Mutating a minibinder against a Pontibacter DUF4142 protein

The binder covered a mostly helical surface of the target, a DUF4142 domain-containing protein from Pontibacter. This surface combined a patch of leucines and isoleucines, several acidic side chains around it, and the end of the target chain. The binder was an 89-residue minibinder with four helices.

Target sequence: MKRTILNCLAALVWLCTVTACSSDDSIEQAAEQSVQQFEAAGVQEDMRNDALYAAEAASASLLEVQLGEAATGMAVSPEVKELAQEMVQAHQNMLNDLREVATQSNFVLPTTLGNAHHEMYEQVTEKSGITFDLAYLNQIVALNKQLVDRYEDMAEHGQVMGLKQYASKQLPLLRRHQEILDELQDSIDNI

Starting binder: DDDDEMKEMAEKFIDRLEKYLEDGDKSPKELKKELKKFKKMAKKFEKKYKDNKKFKYILKIFKKIIRAFDDDNDDGVYRALLKLVQVMD

Folding the sequences together gives this model.
Amino acid sequence: MKRTILNCLAALVWLCTVTACSSDDSIEQAAEQSVQQFEAAGVQEDMRNDALYAAEAASASLLEVQLGEAATGMAVSPEVKELAQEMVQAHQNMLNDLREVATQSNFVLPTTLGNAHHEMYEQVTEKSGITFDLAYLNQIVALNKQLVDRYEDMAEHGQVMGLKQYASKQLPLLRRHQEILDELQDSIDNI
Amino acid sequence: DDDDEMKEMAEKFIDRLEKYLEDGDKSPKELKKELKKFKKMAKKFEKKYKDNKKFKYILKIFKKIIRAFDDDNDDGVYRALLKLVQVMD
């Protein structure tokens, strides 16, 4: 009885220790699960960079969808509402395509925002009125620029061909969005 | 302090204009009445802030918002409001 209780406590401590070493960040958790799946499948290459590309891309598009859905209801400017609807549609489609790649290539994707993306969502959605519109615009300009850079890196340096091809196919859309966002931001800045 | 007073003035203008645009009853008379209140406040501060470039710039943006409103340029109104918020950050 005492040895059985001690063995159960040791197993519980071991499980808690392993769980406590795990990140609470959904991006890191998904990337770690992807690495574990690749290792279990006998992949010897370090796949962490590709796992991070996929997890970051999924979380970023989740953020774009959630921000755009919030902006559809919260924005004051009709122009910002229309932009938000475009961003929702585009990033939902990008997410669907990424999920297909993940299924075919054994990536785990996050289903919730990574911690940094959740903070960005909170910072934008805590605002109201036209101040919300400015916060939304500033956030999606910065996020889209980061996505162009990350998708370029993924297309050039990714190890998984399906992921590289996905990134290459999405870049024209991300670049068109960047042009639209830069023009709008410039029109405001030049007032 | 100077920036706090200008920020409070701009925030009051933004708040009143947002409420006006949301109510759907867009009388130019009511907007001009609010502008007279802001002009009186600005004149009160004009001697105190006469060399303040930010204050003059905020007044320039107010005039652009009014002109865009009078011209039925809705995008111009909203973009100039976005600029005003940006300047106040």

Every structure here was predicted, and each reported effect rests on a computed score for the interface rather than on a measurement.

At the start, the binder's helix 4 lay across target I130, L134 and I188, while helix 1 reached target G129 and I130, and helix 3 met the terminal I191. Each mutant was made from, and compared with, the best design so far, called the working design. All mutations refer to the binder.

Mutant 1. E18K and E22R in helix 1, with L82R and Q86M in helix 4, underperformed badly in silico. The mutant could not be placed reliably, so only its former contacts were known. Binder E18 had hydrogen-bonded to the backbone of target I130, E22 had grazed target V76, and Q86 had hydrogen-bonded to target D189. Binder L82 had nestled among target I130, D133, L134 and I188. A charge in that largely nonpolar site was a plausible cause, though any of the four mutations could have contributed.

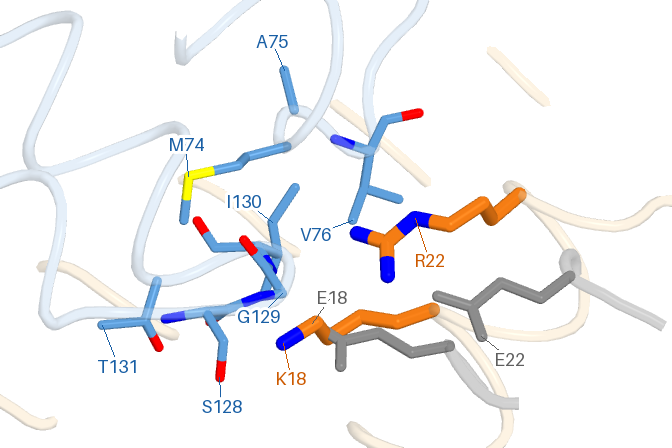
E18K and E22R laid onto the working design's pose near target V76, G129 and I130, with old side chains gray, new ones orange and target residues blue. Here and below, any dashes link polar atoms that lie close in one sampled model; the text goes by what most predictions agree on, which may be fewer bonds.

Mutant 2. L81F, L82W and V85R, all in helix 4, were predicted to be severely damaging. The original binder side chains had formed a hydrophobic face, with L81 on target I130, L82 in the middle of the patch and V85 on target T131 and L134. All three replacements were larger and one was charged, which may explain why no dependable pose emerged.

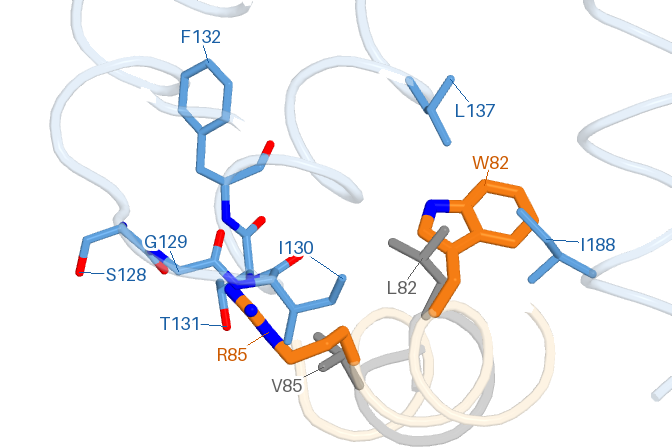
L82W and V85R laid onto the working design's pose near target I130, T131, L137 and I188.

Mutant 3. The combination of Y57F in helix 3 with A80D and K83H in helix 4 was strongly disfavored by the calculation. Its position on the target was uncertain. All three binder residues had been near target I191: Y57 hydrogen-bonded to its backbone, A80 brushed it, and K83 lay against it and target I188 while bonding to the backbone of target D189. Phenylalanine lacks the bonding hydroxyl, and the other two mutations shifted the charge toward negative beside an acidic chain end, so there were several suspects.

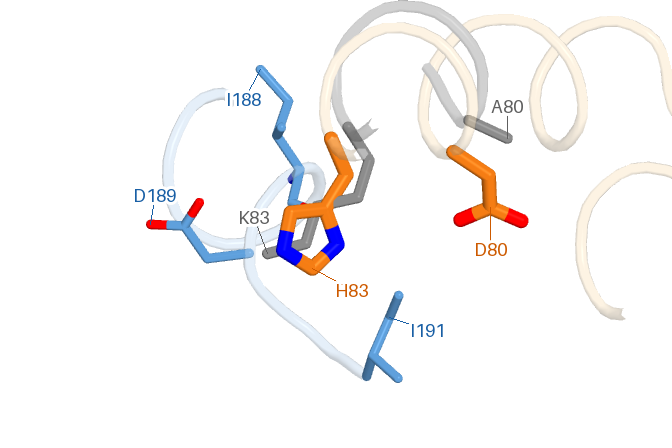
K83H and A80D beside target I188, D189 and I191.

Mutant 4. E18D in helix 1, plus L82Y and K83E in helix 4, proved far inferior by the score. No trustworthy complex was predicted. The shorter aspartate may not have reached the backbone of target I130, tyrosine may have crowded the site that binder L82 had filled, and glutamate could have been repelled by target D189.

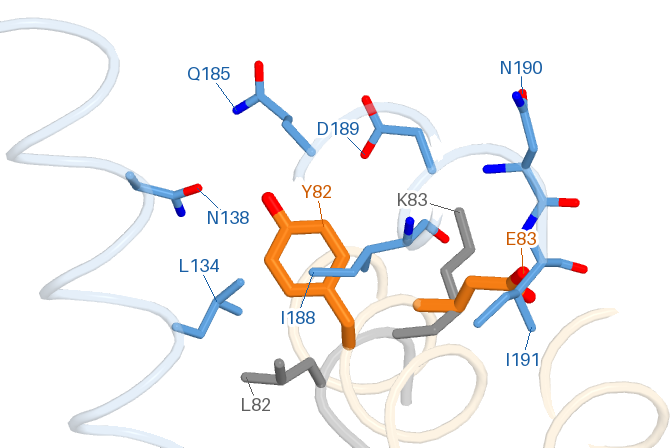
L82Y and K83E laid onto the working design's pose near target L134, I188 and D189.

Mutant 5. Together, E22A in helix 1, K64Y in helix 3, and R79K and L82A in helix 4 were predicted to destabilize the complex. Binder K79 kept the salt bridge to target E79 but lost arginine's hydrogen bond to target S187 and its contact with target L184. Binder A82 still touched target L134 and I188 but no longer reached I130 or D133. Position 22 still only grazed target V76, and position 64 lost its faint contact with target I191. Binder Y78 traded contact with target P78 for a hydrogen bond to target D133, but thinner packing at 79 and 82 probably outweighed that gain.

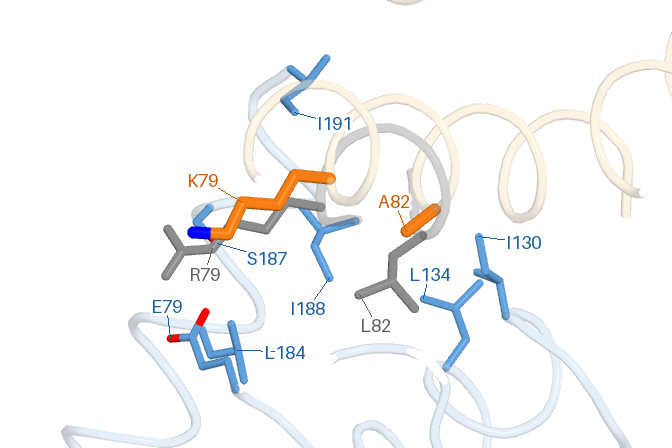
R79K and L82A among target E79, I130, L134, L184, S187 and I188.

Mutant 6. With E18N in helix 1, K64E in helix 3 and L81Q in helix 4, the design underperformed by a wide margin in silico. It had no convincing pose. Binder E18 and L81 had both rested on target I130, so shortening one and making the other polar may have undermined the same spot twice. K64E also put an acid near the target's terminal I191.

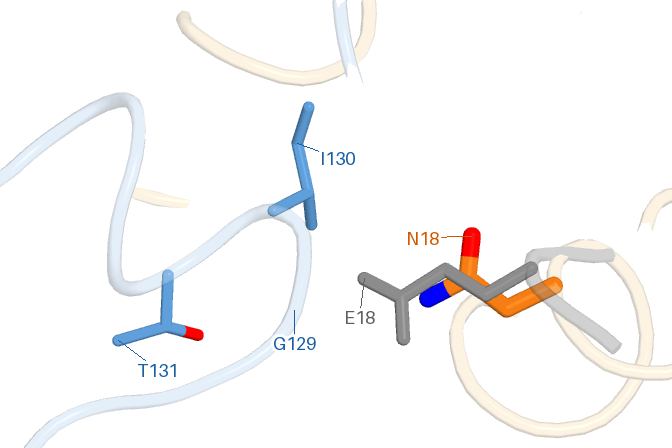
E18N laid onto the working design's pose beside target G129, I130 and T131.

Mutant 7. The calculation heavily disfavored I14L in helix 1 combined with Y57D in helix 3 and K83N in helix 4. Binder L14 made fuller contact with target I130, but D57 lost both the packing and the hydrogen bond that tyrosine had made with target I191. Binder N83 still touched target I188 and I191, and its backbone partner switched from target D189 to I188. A looser hold on the target's chain end was the likeliest explanation.

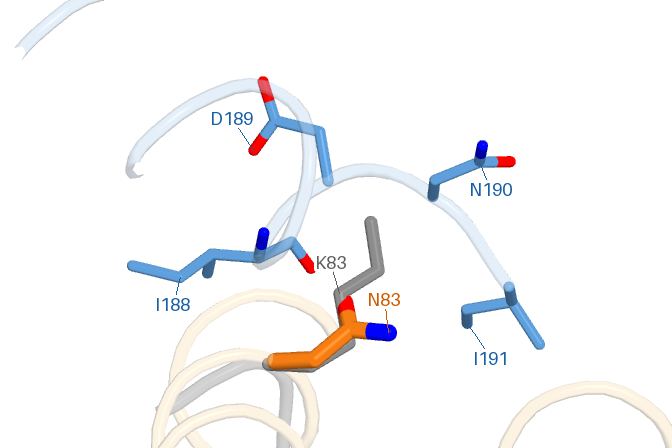
K83N next to target I188, D189, N190 and I191.

Mutant 8. D51K, in a binder loop, was predicted to be tolerated, with essentially no change. Neither side chain made lasting contact with the target, which probably explained why reversing the charge mattered so little. The starting binder remained the working design.

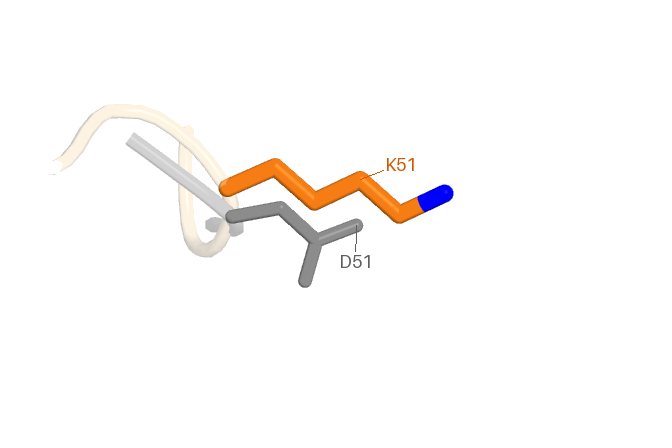
D51K, with no target residue close enough to be drawn.

Mutant 9. Y78H, R79L and K83W in helix 4 were predicted to destabilize the complex greatly. Binder Y78 had rested on target V76, S77 and P78, while R79 and K83 had offered positive charges near target E79 and D189. With no reliable pose the cause stayed open, but leucine could form neither the salt bridge to target E79 nor the hydrogen bond to target S187.

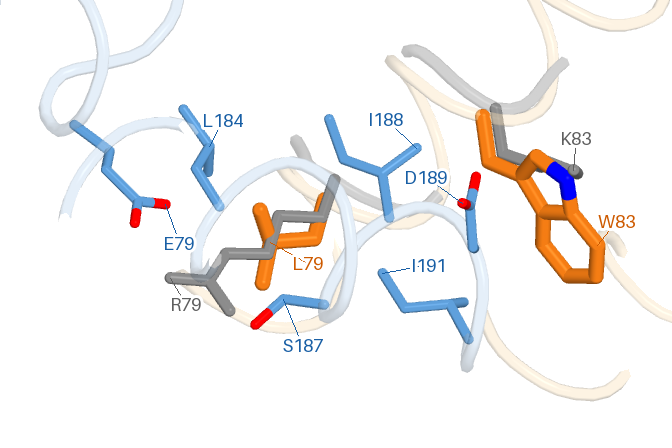
R79L and K83W near target E79, S187, I188 and D189.

Mutant 10. D75Q, in the loop before helix 4, was predicted to be advantageous. The binder's aspartate had sat close to target E79, one negative charge facing another. Neutral glutamine instead touched and hydrogen-bonded to that glutamate. The gain belonged to this lone mutation and plausibly reflected relief of the repulsion. D75Q entered the working design.

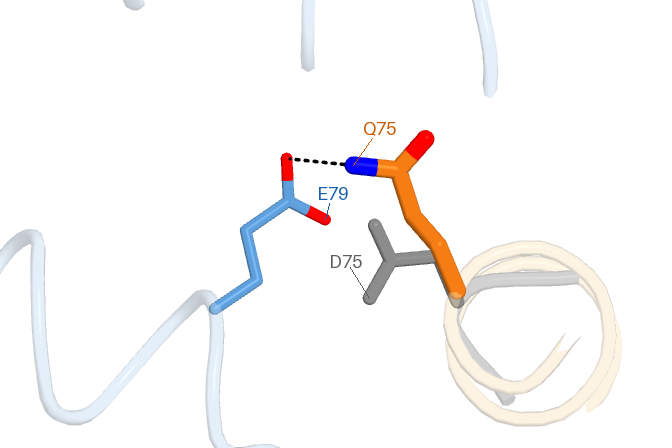
D75Q beside target E79.

Mutant 11. Y78R in helix 4 was markedly inferior by the score. Arginine kept contact with target S77 and P78 but not V76. Binder Q75 also stopped packing against target E79, binder R79 slipped off target I188, and binder A80 replaced Y57 in packing on target I191. The long, charged side chain may have unsettled its surroundings, although these modest shifts did not fully explain so large a drop.

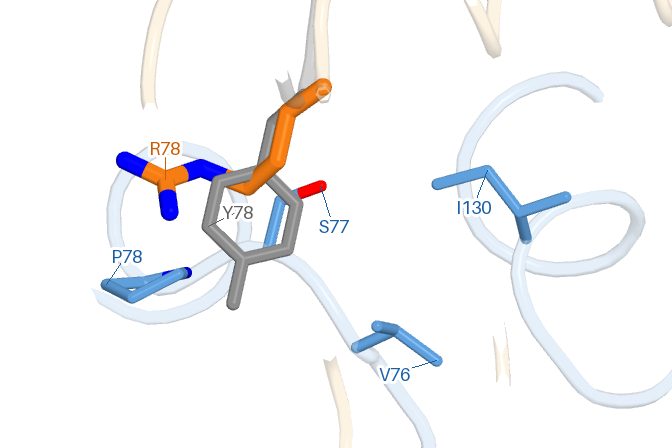
Y78R near target V76, S77, P78 and I130.

Mutant 12. E22Q in helix 1, F45H in helix 2 and L82I in helix 4 jointly outperformed the working design in silico. Binder Q22 settled against target V76, which glutamate had only skimmed, and position 45 stayed outside the interface. Binder I82 kept all of leucine's partners, as suits a nonpolar residue of equal size. Binder V85 gained contact with target I130, and A80 took over from Y57 in packing on target I191. A snugger fit may have helped, but no one mutation could be credited. All three were carried forward.

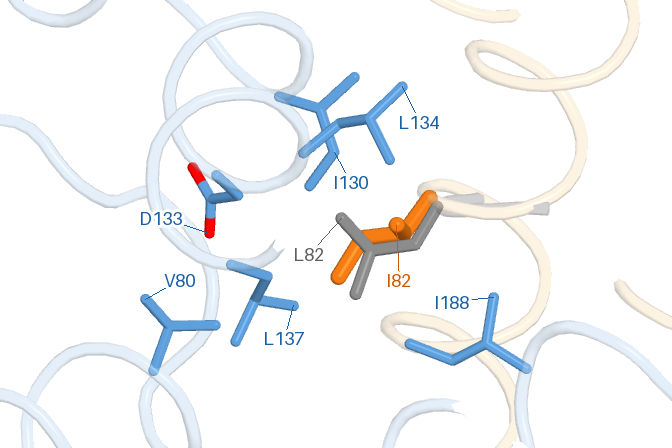
L82I surrounded by target V80, I130, D133, L134, L137 and I188.

Mutant 13. S27T in a loop, with V85A and M88A in helix 4, was about neutral by the score. Binder positions 27 and 88 had no persistent target contact before or after. Alanine at 85 only brushed target I130, T131 and L134, where valine had packed, while binder I14 gained contact with target I130. Valine's full bulk therefore seemed dispensable in this setting. The mutations were not kept.

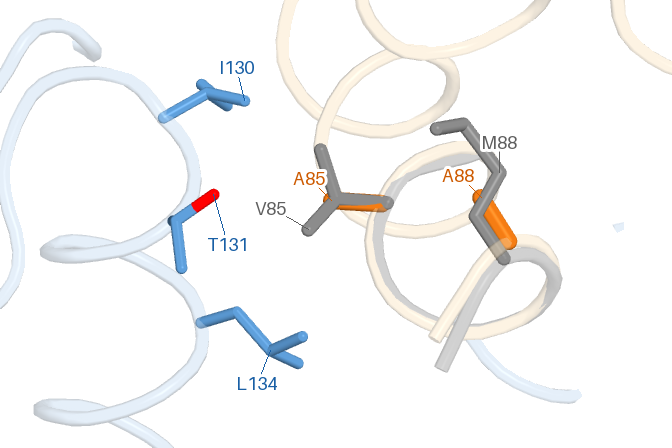
V85A and M88A near target I130, T131 and L134.

Mutant 14. Q22N in helix 1, Q75R in the loop and A80V in helix 4 were disfavored by the calculation. Binder R75 exchanged glutamine's hydrogen bond for a salt bridge with target E79, and V80 touched target I191 as alanine had. The shorter N22 lost most of its contact with target V76. That loss may have mattered, but the contacts gave no clear cause, and the added salt bridge did not make the mutant superior.

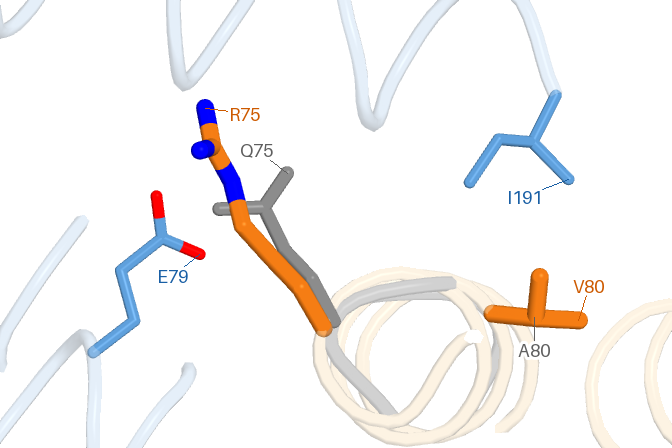
Q75R and A80V with target E79 and I191.

Mutant 15. K44D in helix 2, F62M in helix 3, and Y78P and K83R in helix 4 were predicted to stabilize the complex. Binder positions 44 and 62 lay away from the target. Binder R83 kept lysine's contacts and added packing against target D189, and Y57 again packed on target I191. The new proline touched only target S77, binder Q75 lost its contacts with target E79, and V85 left target L134. Arginine may have suited the acidic chain end, and proline can fit near the start of a helix, but neither was tested alone. All four mutations were kept.

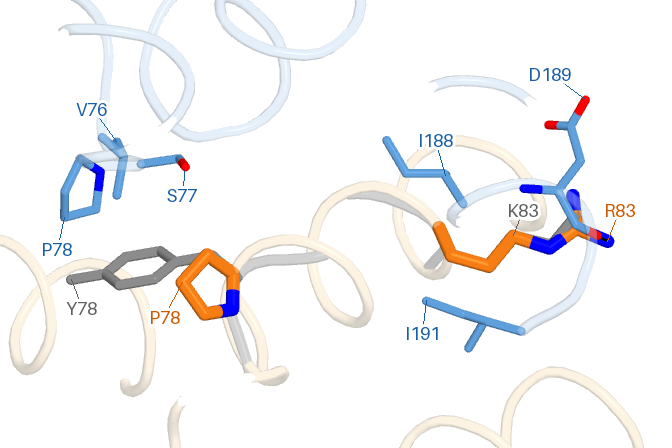
K83R and Y78P with target V76, S77, P78, I188, D189 and I191.

Mutant 15 was the best design overall, far superior to the start by the score and with a confidently predicted interface. It carried E22Q, K44D, F45H, F62M, D75Q, Y78P, L82I and K83R.

Final binder: DDDDEMKEMAEKFIDRLEKYLQDGDKSPKELKKELKKFKKMAKDHEKKYKDNKKFKYILKIMKKIIRAFDDDNDQGVPRALIRLVQVMD

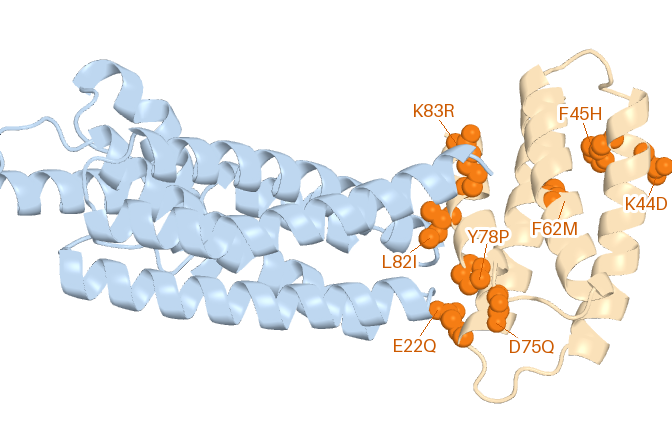
The final complex, with the target pale blue, the binder pale orange and side chains that differ from the start as orange spheres.

Against this target, the predictions favored a medium-sized aliphatic residue at binder position 82, between target I130, L134 and I188, supported by binder L81 and a small nonpolar residue at 85. Around that center they favored binder R79 for target E79 and S187, and lysine or arginine at 83 for target I188, D189 and I191. The best design also retained hydrogen bonds from binder E18, Y57 and Q86 to target I130, I191 and D189, respectively, and placed binder Q22 on target V76.

The clearest things to avoid, each shown by a single mutation, were aspartate at binder position 75, where neutral glutamine was favored, and arginine at 78, where tyrosine and proline both appeared in improved designs. The calculation also disfavored mutants with an aromatic, charged or very small residue at 82, or without the positive charge at 79 or 83, although those changes always came with others.